The surface that the binder covers is formed by two helical stretches of the target and the loops beside them, and it mixes charged and polar side chains with a few hydrophobic ones. The target is an AsnC/Lrp ligand binding domain-containing transcription regulator from Nitrososphaerota, possibly a single domain of that protein, and the binder is an antibody Fv. All structures and outcomes here are computational predictions, and none comes from an assay.

Target sequence: MTITVILHIYVESNKLENVCKLLNSMHEVSDVFEVTGDYDVIAVMEAESVSKFREILKTDLLKIEGIKAITSSIVLHTHKRNGEVLEV

Starting design: VH: DVQLQESGPGLVKPSQSLSLTCTVTGYSITSIQDWNWIRQFPGNELEWMGYISSDGSTSYNPSLKSRISITRDTSKNQFFLQLNPVTTEDTATYYCARQNRTTLLLDYWGQGTLVTVSA VL: DIKMTQSPSLMSASPGEKVTMTCSASSSLYLTYWYQQKPRSSPKPWIYLDDTLVSGVPARFSGSGSGTSYSLTISSMEAEDAATYYCQQTDGRTSTFGAGTKLEIK

Predicted structure:
Amino acid sequence: MTITVILHIYVESNKLENVCKLLNSMHEVSDVFEVTGDYDVIAVMEAESVSKFREILKTDLLKIEGIKAITSSIVLHTHKRNGEVLEV
Amino acid sequence: DVQLQESGPGLVKPSQSLSLTCTVTGYSITSIQDWNWIRQFPGNELEWMGYISSDGSTSYNPSLKSRISITRDTSKNQFFLQLNPVTTEDTATYYCARQNRTTLLLDYWGQGTLVTVSA
Amino acid sequence: DIKMTQSPSLMSASPGEKVTMTCSASSSLYLTYWYQQKPRSSPKPWIYLDDTLVSGVPARFSGSGSGTSYSLTISSMEAEDAATYYCQQTDGRTSTFGAGTKLEIK
């Protein structure tokens, strides 16, 4: 069983392209969006557990040069994905 | 202190299998990083061959995909290269190297081992 | 498969000269890295993420570039800088090395 995490990422203005490329290289990351508004990037990732997510956050994500801060939201339940409604 | 060391036979005959070992000290190969094989031909050209990730998944250079296998023994903290079959064109110095997953830099390299493929 | 060109293949410079070598890629989706290699030694990490110097690399070195064109510059050549420099490009799943630029001291 995996968990889904939505990452809201603030990036140094001159590091955005490289941060996105590094996020693209991570196989745990399924989506990378450059966005308008209060965040610079939204990424979606999968992890085996909250414990594994915390490890990836500490050893990989927070060490990416150019990331100023990450706010994460652990998905409690997915109702629809890729245009398909999911049953519980 | 992370160190990588290549070992294996220095001479292999054509049509046989090349097998090399990389022994890693100072870092667990099951921790978050990717473990690479790179070779350098006599003309000094470098070729990335492939890696095995911390979770055991692999990625290979498409030009080698039919002949290459990278495996590991986590209890000995070693990973391995097999290239089968080999030709004289596979004569090269073979390096193992760690790729940092955060930067993608090949940050630690072994000393390299020369493998000659000759009848 | 990443297609890339590194140039020149060979160059010479006198002490104090500015040196520039280039690395170009088939796509802007790749990250660029530089390695220094001296004879009978393994490549050493030198510049990563296009323009960041590895710890211990002299400040006279710099990396630059964007899109598909990248360069390594030495602001003032020193004898110890004579080496072969390889660029590497990667997307994290595959990698390609340039053919190298051999830099000699005059």

The prefixes H: and L: mark the binder's heavy and light chains, each numbered sequentially, while target residues have no prefix. Every design is made from, and compared with, the best one so far, called the template.

## Design 1: H:Arg101Tyr

H:Arg101, in CDR-H3, forms salt bridges with Glu28 and Asp60. With tyrosine in its place, the design comes out behind in the prediction. No reliable binding mode emerges, probably because a neutral ring cannot balance the acidic side chains.

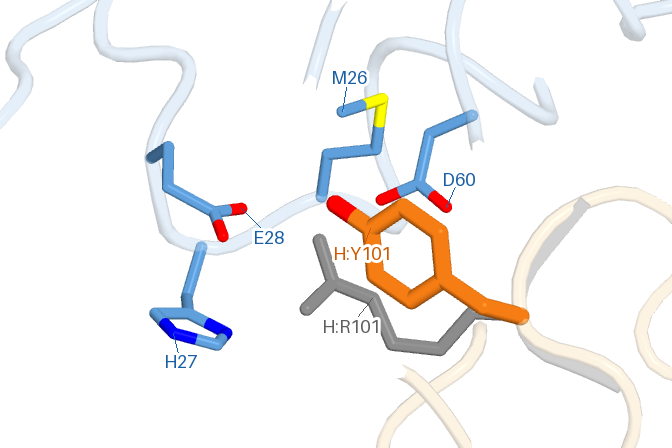
H:Arg101Tyr is overlaid on the template's pose near Glu28 and Asp60, with the old side chain gray, the new one orange and target residues blue. The close-ups each come from a single predicted structure, whose polar contacts are dashed; only those that persist from model to model count as bonds in the text.

## Design 2: L:Ser28Ile and L:Tyr30Val

Both original CDR-L1 residues hydrogen-bond to Lys21 through their backbones. The double change is expected to give a weaker binder, and its placement is uncertain. Two β-branched side chains might distort the loop, but their effects cannot be separated.

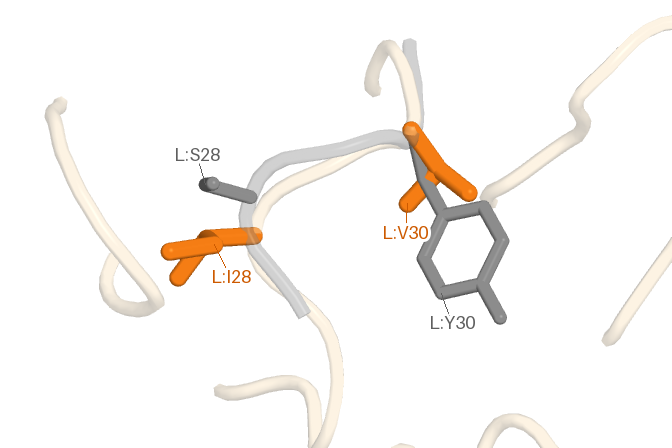
L:Ser28Ile and L:Tyr30Val are overlaid on the template's pose, with no target residue close enough to show.

## Design 3: H:Ile32Gly

H:Ile32, in CDR-H1, grazes Lys52, Glu55, Thr59 and Asp60. Reducing it to glycine puts the design behind in the prediction, without a well-defined complex. Even a lightly engaged side chain may fill useful space or restrain the loop.

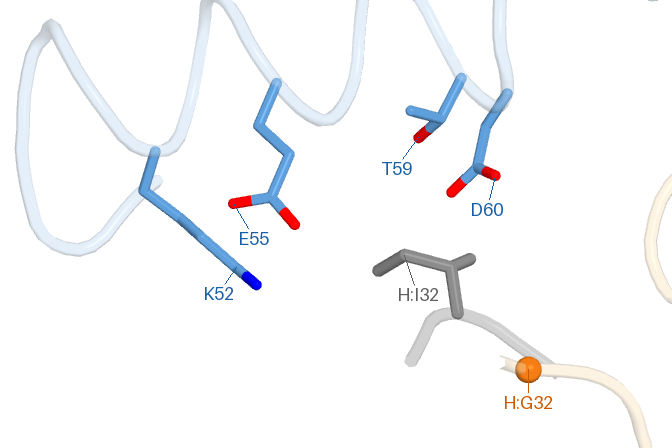
H:Ile32Gly is shown with Lys52, Glu55, Thr59 and Asp60.

## Design 4: L:Tyr30Phe

This change removes only the hydroxyl of L:Tyr30, whose backbone bonds to Lys21. A weaker binder is expected, and the Fv finds no dependable position. The backbone contact does not explain why the hydroxyl should matter.

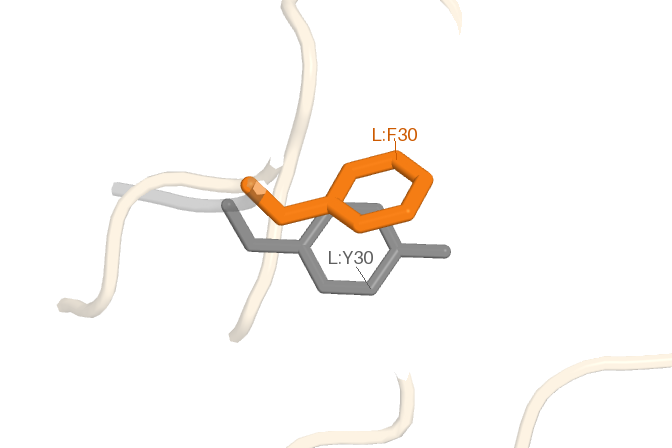
L:Tyr30Phe is shown with no target residue in range.

## Design 5: L:Leu31Val

L:Leu31, in CDR-L1, rests against Asn18, Lys21 and Leu22. The valine design falls behind in the prediction and cannot be placed with confidence. The shorter side chain plausibly fails to reach this helix.

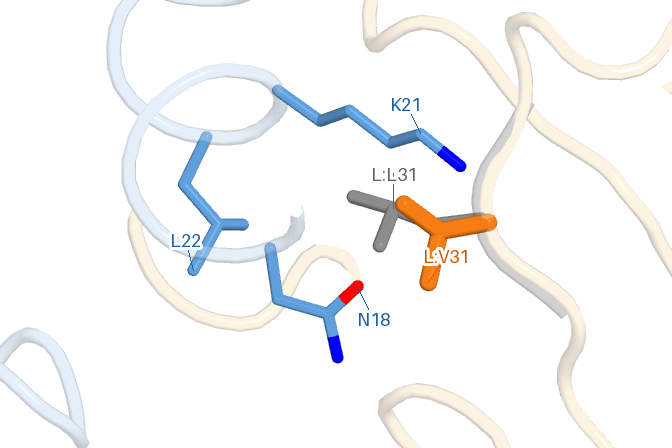
L:Leu31Val is overlaid on the template's pose beside Asn18, Lys21 and Leu22.

## Design 6: H:Thr102Lys

H:Thr102, in CDR-H3, hydrogen-bonds to the backbone of Thr59 and lies against Lys63 and Ile64. Lysine here is expected to weaken binding. The complex is left unresolved, perhaps because the change removes the hydroxyl and brings a positive charge near Lys63.

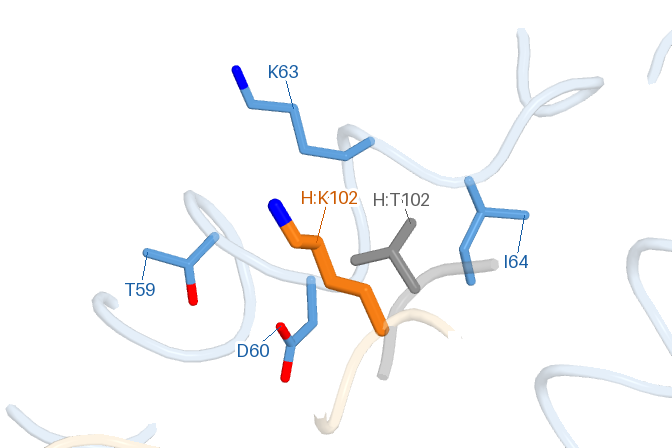
H:Thr102Lys is shown with Thr59, Asp60, Lys63 and Ile64.

## Design 7: H:Leu104Met

H:Leu104, in CDR-H3, sits against Leu22 and Ser25. With methionine, the design comes out ahead in the prediction and becomes the template.

Methionine keeps the same partners. Elsewhere, H:Ile32 gains contact with Ile56, H:Asp34 hydrogen-bonds to His27, and H:Tyr51 settles against that histidine. The salt bridge from H:Arg101 to Asp60 and the bond from L:Tyr30 to Lys21 are lost. The flexible, unbranched side chain may let the heavy chain seat more closely.

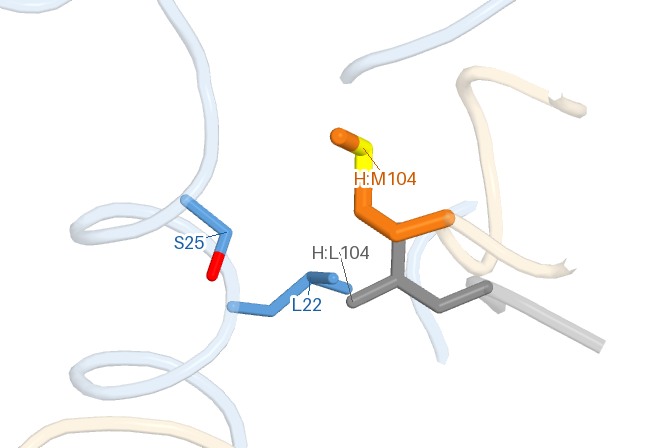
H:Leu104Met is shown with Leu22 and Ser25.

## Design 8: H:Ser54Thr and L:Ser28Thr

H:Ser54, in CDR-H2, has no lasting target contact, and L:Ser28 now only brushes Lys21. With threonine at both, the design is about level in the prediction, so the template stands. H:Thr54 grazes Lys52 and the L:Thr28 backbone bonds to Lys21, apparently too little to matter.

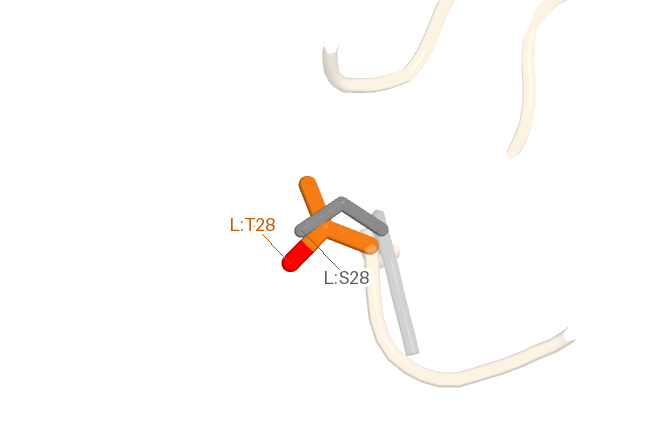
L:Ser28Thr is shown with no target residue near enough to draw.

## Design 9: H:Ile32Thr

In the current template, H:Ile32 lies against Glu55, Ile56 and Asp60. The threonine design is expected to be a stronger binder and is carried forward.

Threonine retains the contacts with Glu55 and Ile56 and hydrogen-bonds to Asp60. H:Ser53 also gains a bond to His27, and H:Arg101 comes to rest against Asp60. Unlike glycine, threonine preserves a branched shape, and its hydroxyl probably suits the acidic surroundings better than isoleucine's hydrocarbon.

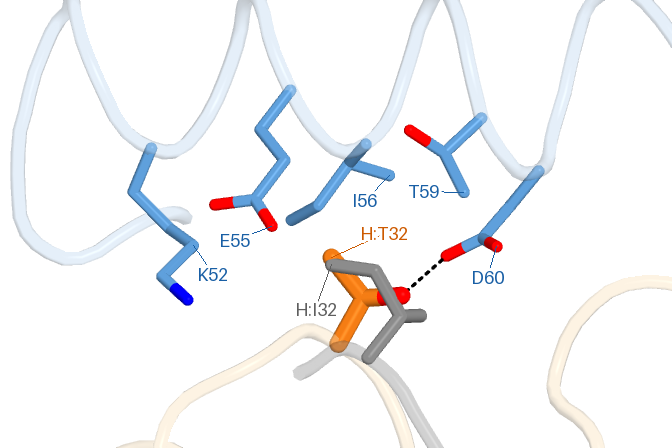
H:Ile32Thr is shown with Glu55, Ile56 and Asp60.

## Design 10: H:Asp34Tyr

H:Asp34, in CDR-H1, hydrogen-bonds to His27. Exchanging it for tyrosine leaves the design far behind in the prediction, with no trustworthy arrangement of the complex. The larger ring may be hard to accommodate among its present neighbors.

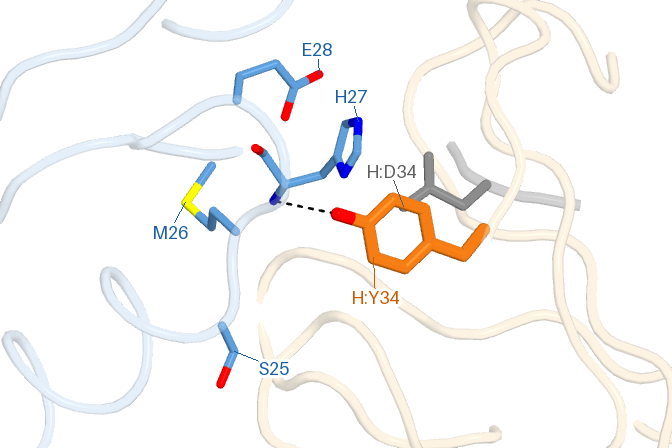
H:Asp34Tyr is shown with Ser25, Met26, His27 and Glu28.

## Design 11: H:Asp34Tyr and H:Gln99Arg

The same replacement of H:Asp34, the partner of His27, is combined with arginine at H:Gln99, a CDR-H3 residue without persistent target contact. This design is expected to be a much weaker binder than the template.

H:Tyr34 lies against His27 and bonds to its side chain and backbone, while H:Arg99 bonds to the Ser25 backbone. H:Asp55 also gains contact with His27, and H:Thr102 with Asp60. However, H:Tyr51 leaves His27, H:Thr102 leaves Lys63, and L:Leu29 loses its backbone bond to Asn24. The new bonds may come at the expense of the surrounding fit.

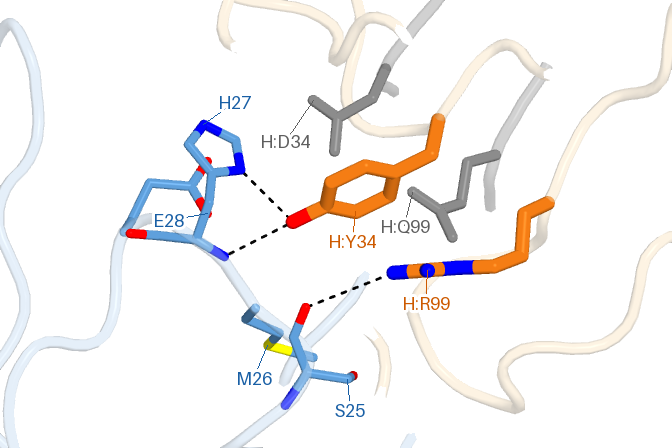
H:Asp34Tyr and H:Gln99Arg are shown with Ser25 and His27.

## Design 12: L:Thr94Ser

L:Thr94, in CDR-L3, makes no regular contact with the target. Serine leaves the prediction essentially unchanged and is not adopted. It also stays clear of the target, which probably explains the tolerance, although H:Ser54 gains a bond to Lys52.

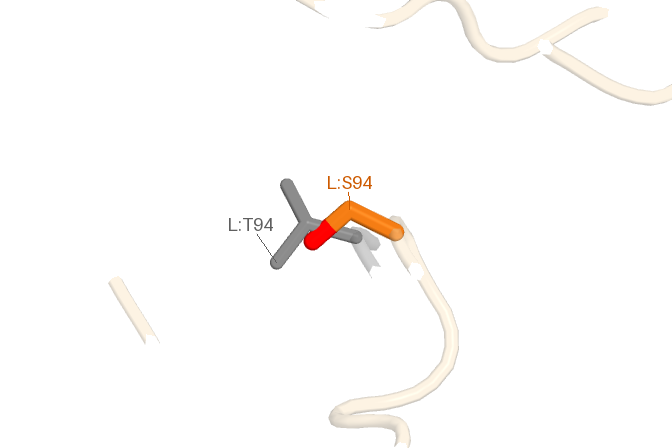
L:Thr94Ser is shown with no target residue nearby.

## Design 13: L:Asp91Leu

L:Asp91, in CDR-L3, lightly touches Asn24 and Ser25. The leucine design comes out behind in the prediction.

Leucine makes no sustained contact. L:Leu49 gains contact with Leu22, but H:Asp34 and H:Tyr51 lose His27, L:Leu29 loses its bond to Asn24, and H:Asp55 approaches the like-charged Glu28. The aspartate may therefore help orient the Fv despite its marginal contact.

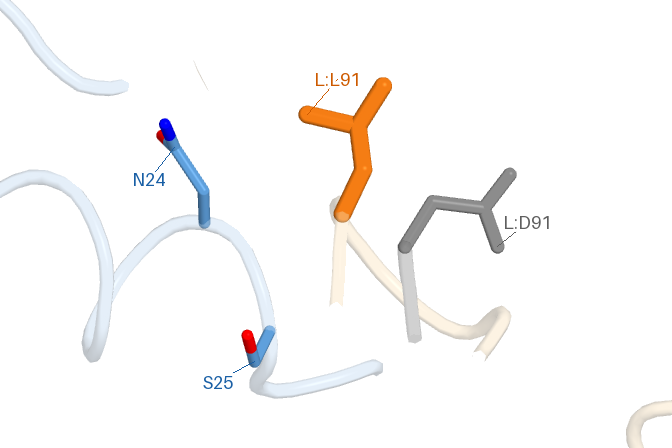
L:Asp91Leu is shown with Asn24 and Ser25.

## Design 14: H:Arg101Trp

H:Arg101 again bridges Glu28 and Asp60 in this template, and also rests against Asp60. With tryptophan, a far weaker binder is expected, and no binding mode is convincing. As with tyrosine, aromatic bulk seems a poor substitute for positive charge.

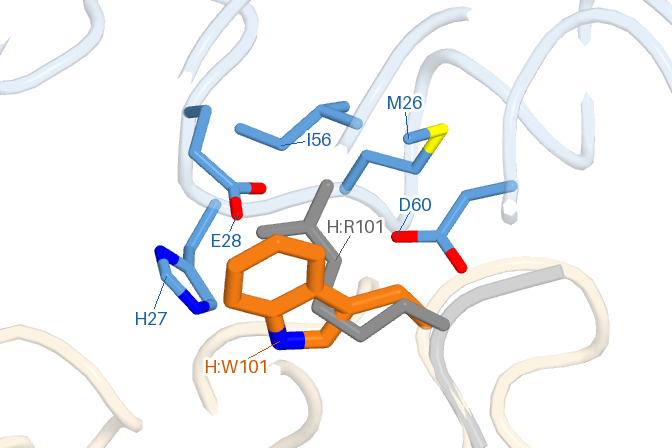
H:Arg101Trp is overlaid on the template's pose near Glu28 and Asp60.

## Design 15: L:Tyr30Leu

L:Tyr30 now lies against Asn24. Leucine at this position drops the design far behind in the prediction. It only skims Lys21, Asn24 and Ser25, and H:Ser31 loses a bond to Glu55. Given the phenylalanine result, both the ring and the hydroxyl of tyrosine may contribute.

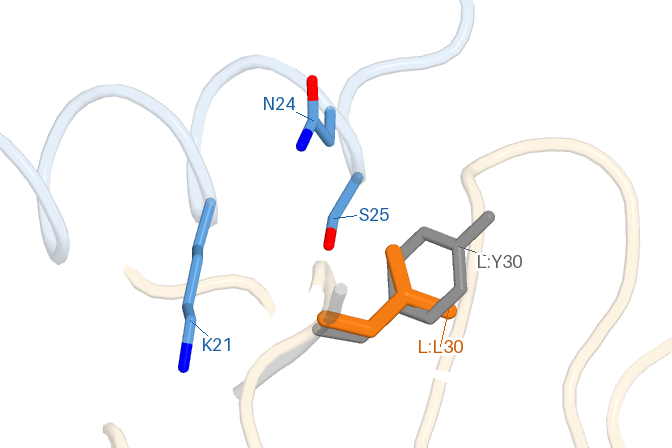
L:Tyr30Leu is shown with Lys21, Asn24 and Ser25.

## Design 16: L:Leu29Phe

L:Leu29, in CDR-L1, bonds to Asn24 through its backbone. The phenylalanine design roughly ties in the prediction, and the template is kept.

That bond survives, presumably because it needs no particular side chain. H:Thr32 gains a bond to Thr59, while the bonds from H:Thr30 to Lys52, H:Ser31 to Glu55 and H:Asp34 to His27 disappear. The contacts do not explain why these losses cost so little.

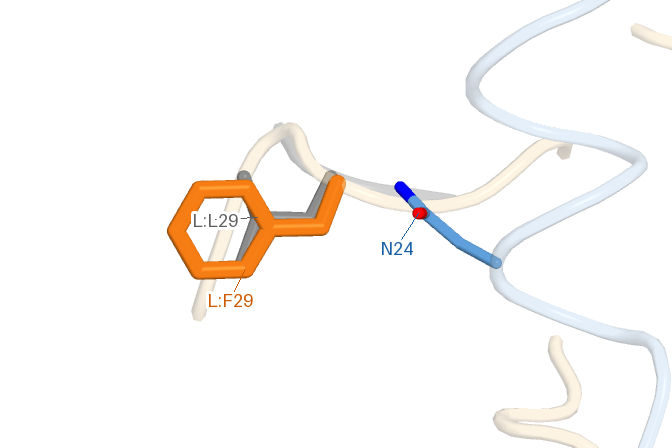
L:Leu29Phe is shown with Asn24.

## Design 17: H:Asp55Gln

H:Asp55, in CDR-H2, sits close to the like-charged Glu48. With glutamine, the design is expected to bind about as well as the template, which remains in place. Glutamine lies against Glu48 and Lys52, but H:Ser53 loses its bond to His27, possibly offsetting any relief of repulsion.

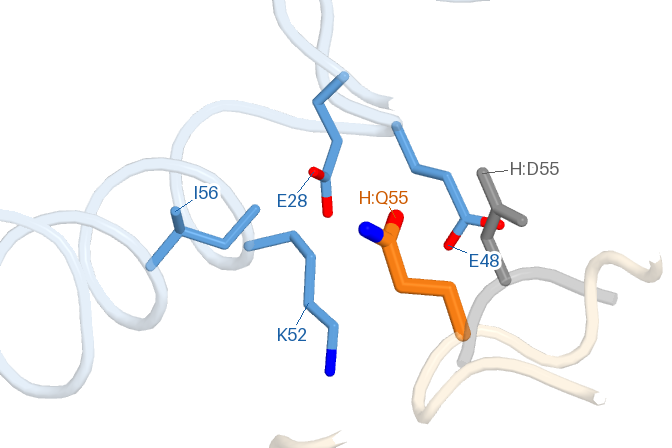
H:Asp55Gln is shown with Glu48 and Lys52.

## Design 18: H:Asp34Tyr and H:Tyr51Trp

Both original residues meet His27, H:Asp34 through a hydrogen bond and H:Tyr51, in CDR-H2, through close contact. Together, the changes bring the design out ahead in the prediction, and it becomes the template.

H:Tyr34 bonds to the side chain and backbone of His27, and both new rings lie against it. H:Ser54 gains a bond to Lys52, and H:Asp55 bonds to His27 while nearing the like-charged Glu28. H:Thr32 loses contact with Glu55, and the bonds from H:Ser53 to His27 and L:Leu29 to Asn24 are lost.

H:Tyr34 makes the same contacts in design 11, where H:Tyr51 loses His27, so tryptophan may be able to hold the histidine alongside the new tyrosine. H:Tyr51Trp is never tried alone, however, and could account for the gain by itself.

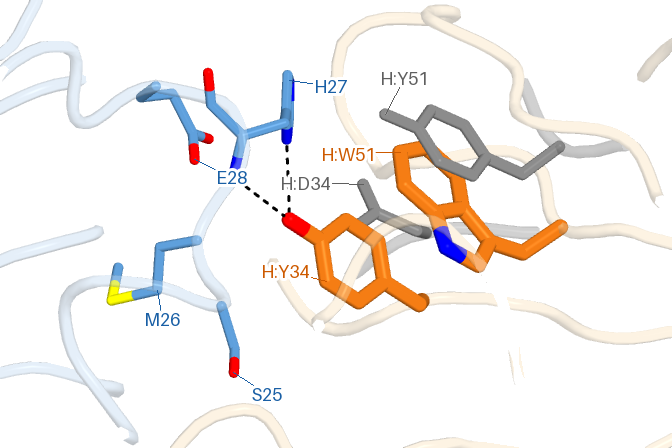
H:Asp34Tyr and H:Tyr51Trp are shown with Met26, His27 and Glu28.

## What the target asks of a binder

Design 18 is the best overall, combining H:Leu104Met, H:Ile32Thr, H:Asp34Tyr and H:Tyr51Trp with an unchanged light chain. It comes out far ahead of the starting design in the prediction, and its interface is modelled with confidence.

Final design: VH: DVQLQESGPGLVKPSQSLSLTCTVTGYSITSTQYWNWIRQFPGNELEWMGWISSDGSTSYNPSLKSRISITRDTSKNQFFLQLNPVTTEDTATYYCARQNRTTMLLDYWGQGTLVTVSA VL: DIKMTQSPSLMSASPGEKVTMTCSASSSLYLTYWYQQKPRSSPKPWIYLDDTLVSGVPARFSGSGSGTSYSLTISSMEAEDAATYYCQQTDGRTSTFGAGTKLEIK

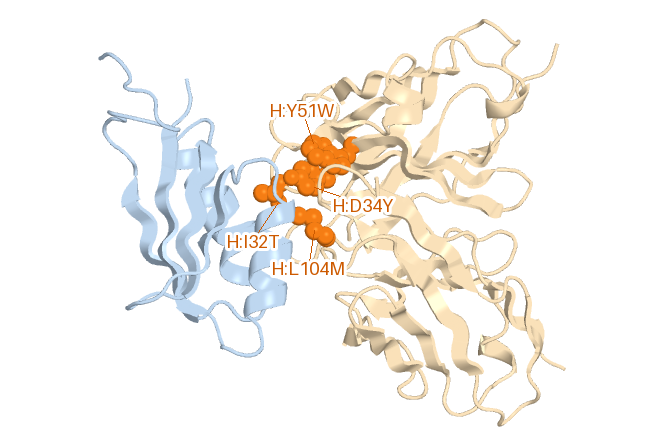
The whole final complex is shown with the target pale blue, the binder pale orange and the changed side chains as orange spheres.

The predictions favor arginine at H:101, against Glu28 and Asp60, and small hydroxyl-bearing threonines at H:32 and H:102, bonding to Asp60 and the Thr59 backbone. Around Leu22 they favor hydrophobic side chains with sufficient reach, namely methionine at H:104 and leucine at L:31. At His27 they favor tyrosine at H:34 paired with tryptophan at H:51. Along the helix bearing Lys21 and Asn24, they favor keeping L:Tyr30 and L:Asp91, although the direct contacts of both are modest. The changes tried at L:29, L:94 and H:55, and the paired threonines at H:54 and L:28, make little difference.

The predictions disfavor aromatic rings at H:101, lysine at H:102, glycine at H:32, valine at L:31, leucine at L:91 and nonpolar replacements for L:Tyr30. They also argue against introducing H:Tyr34 while H:51 remains tyrosine.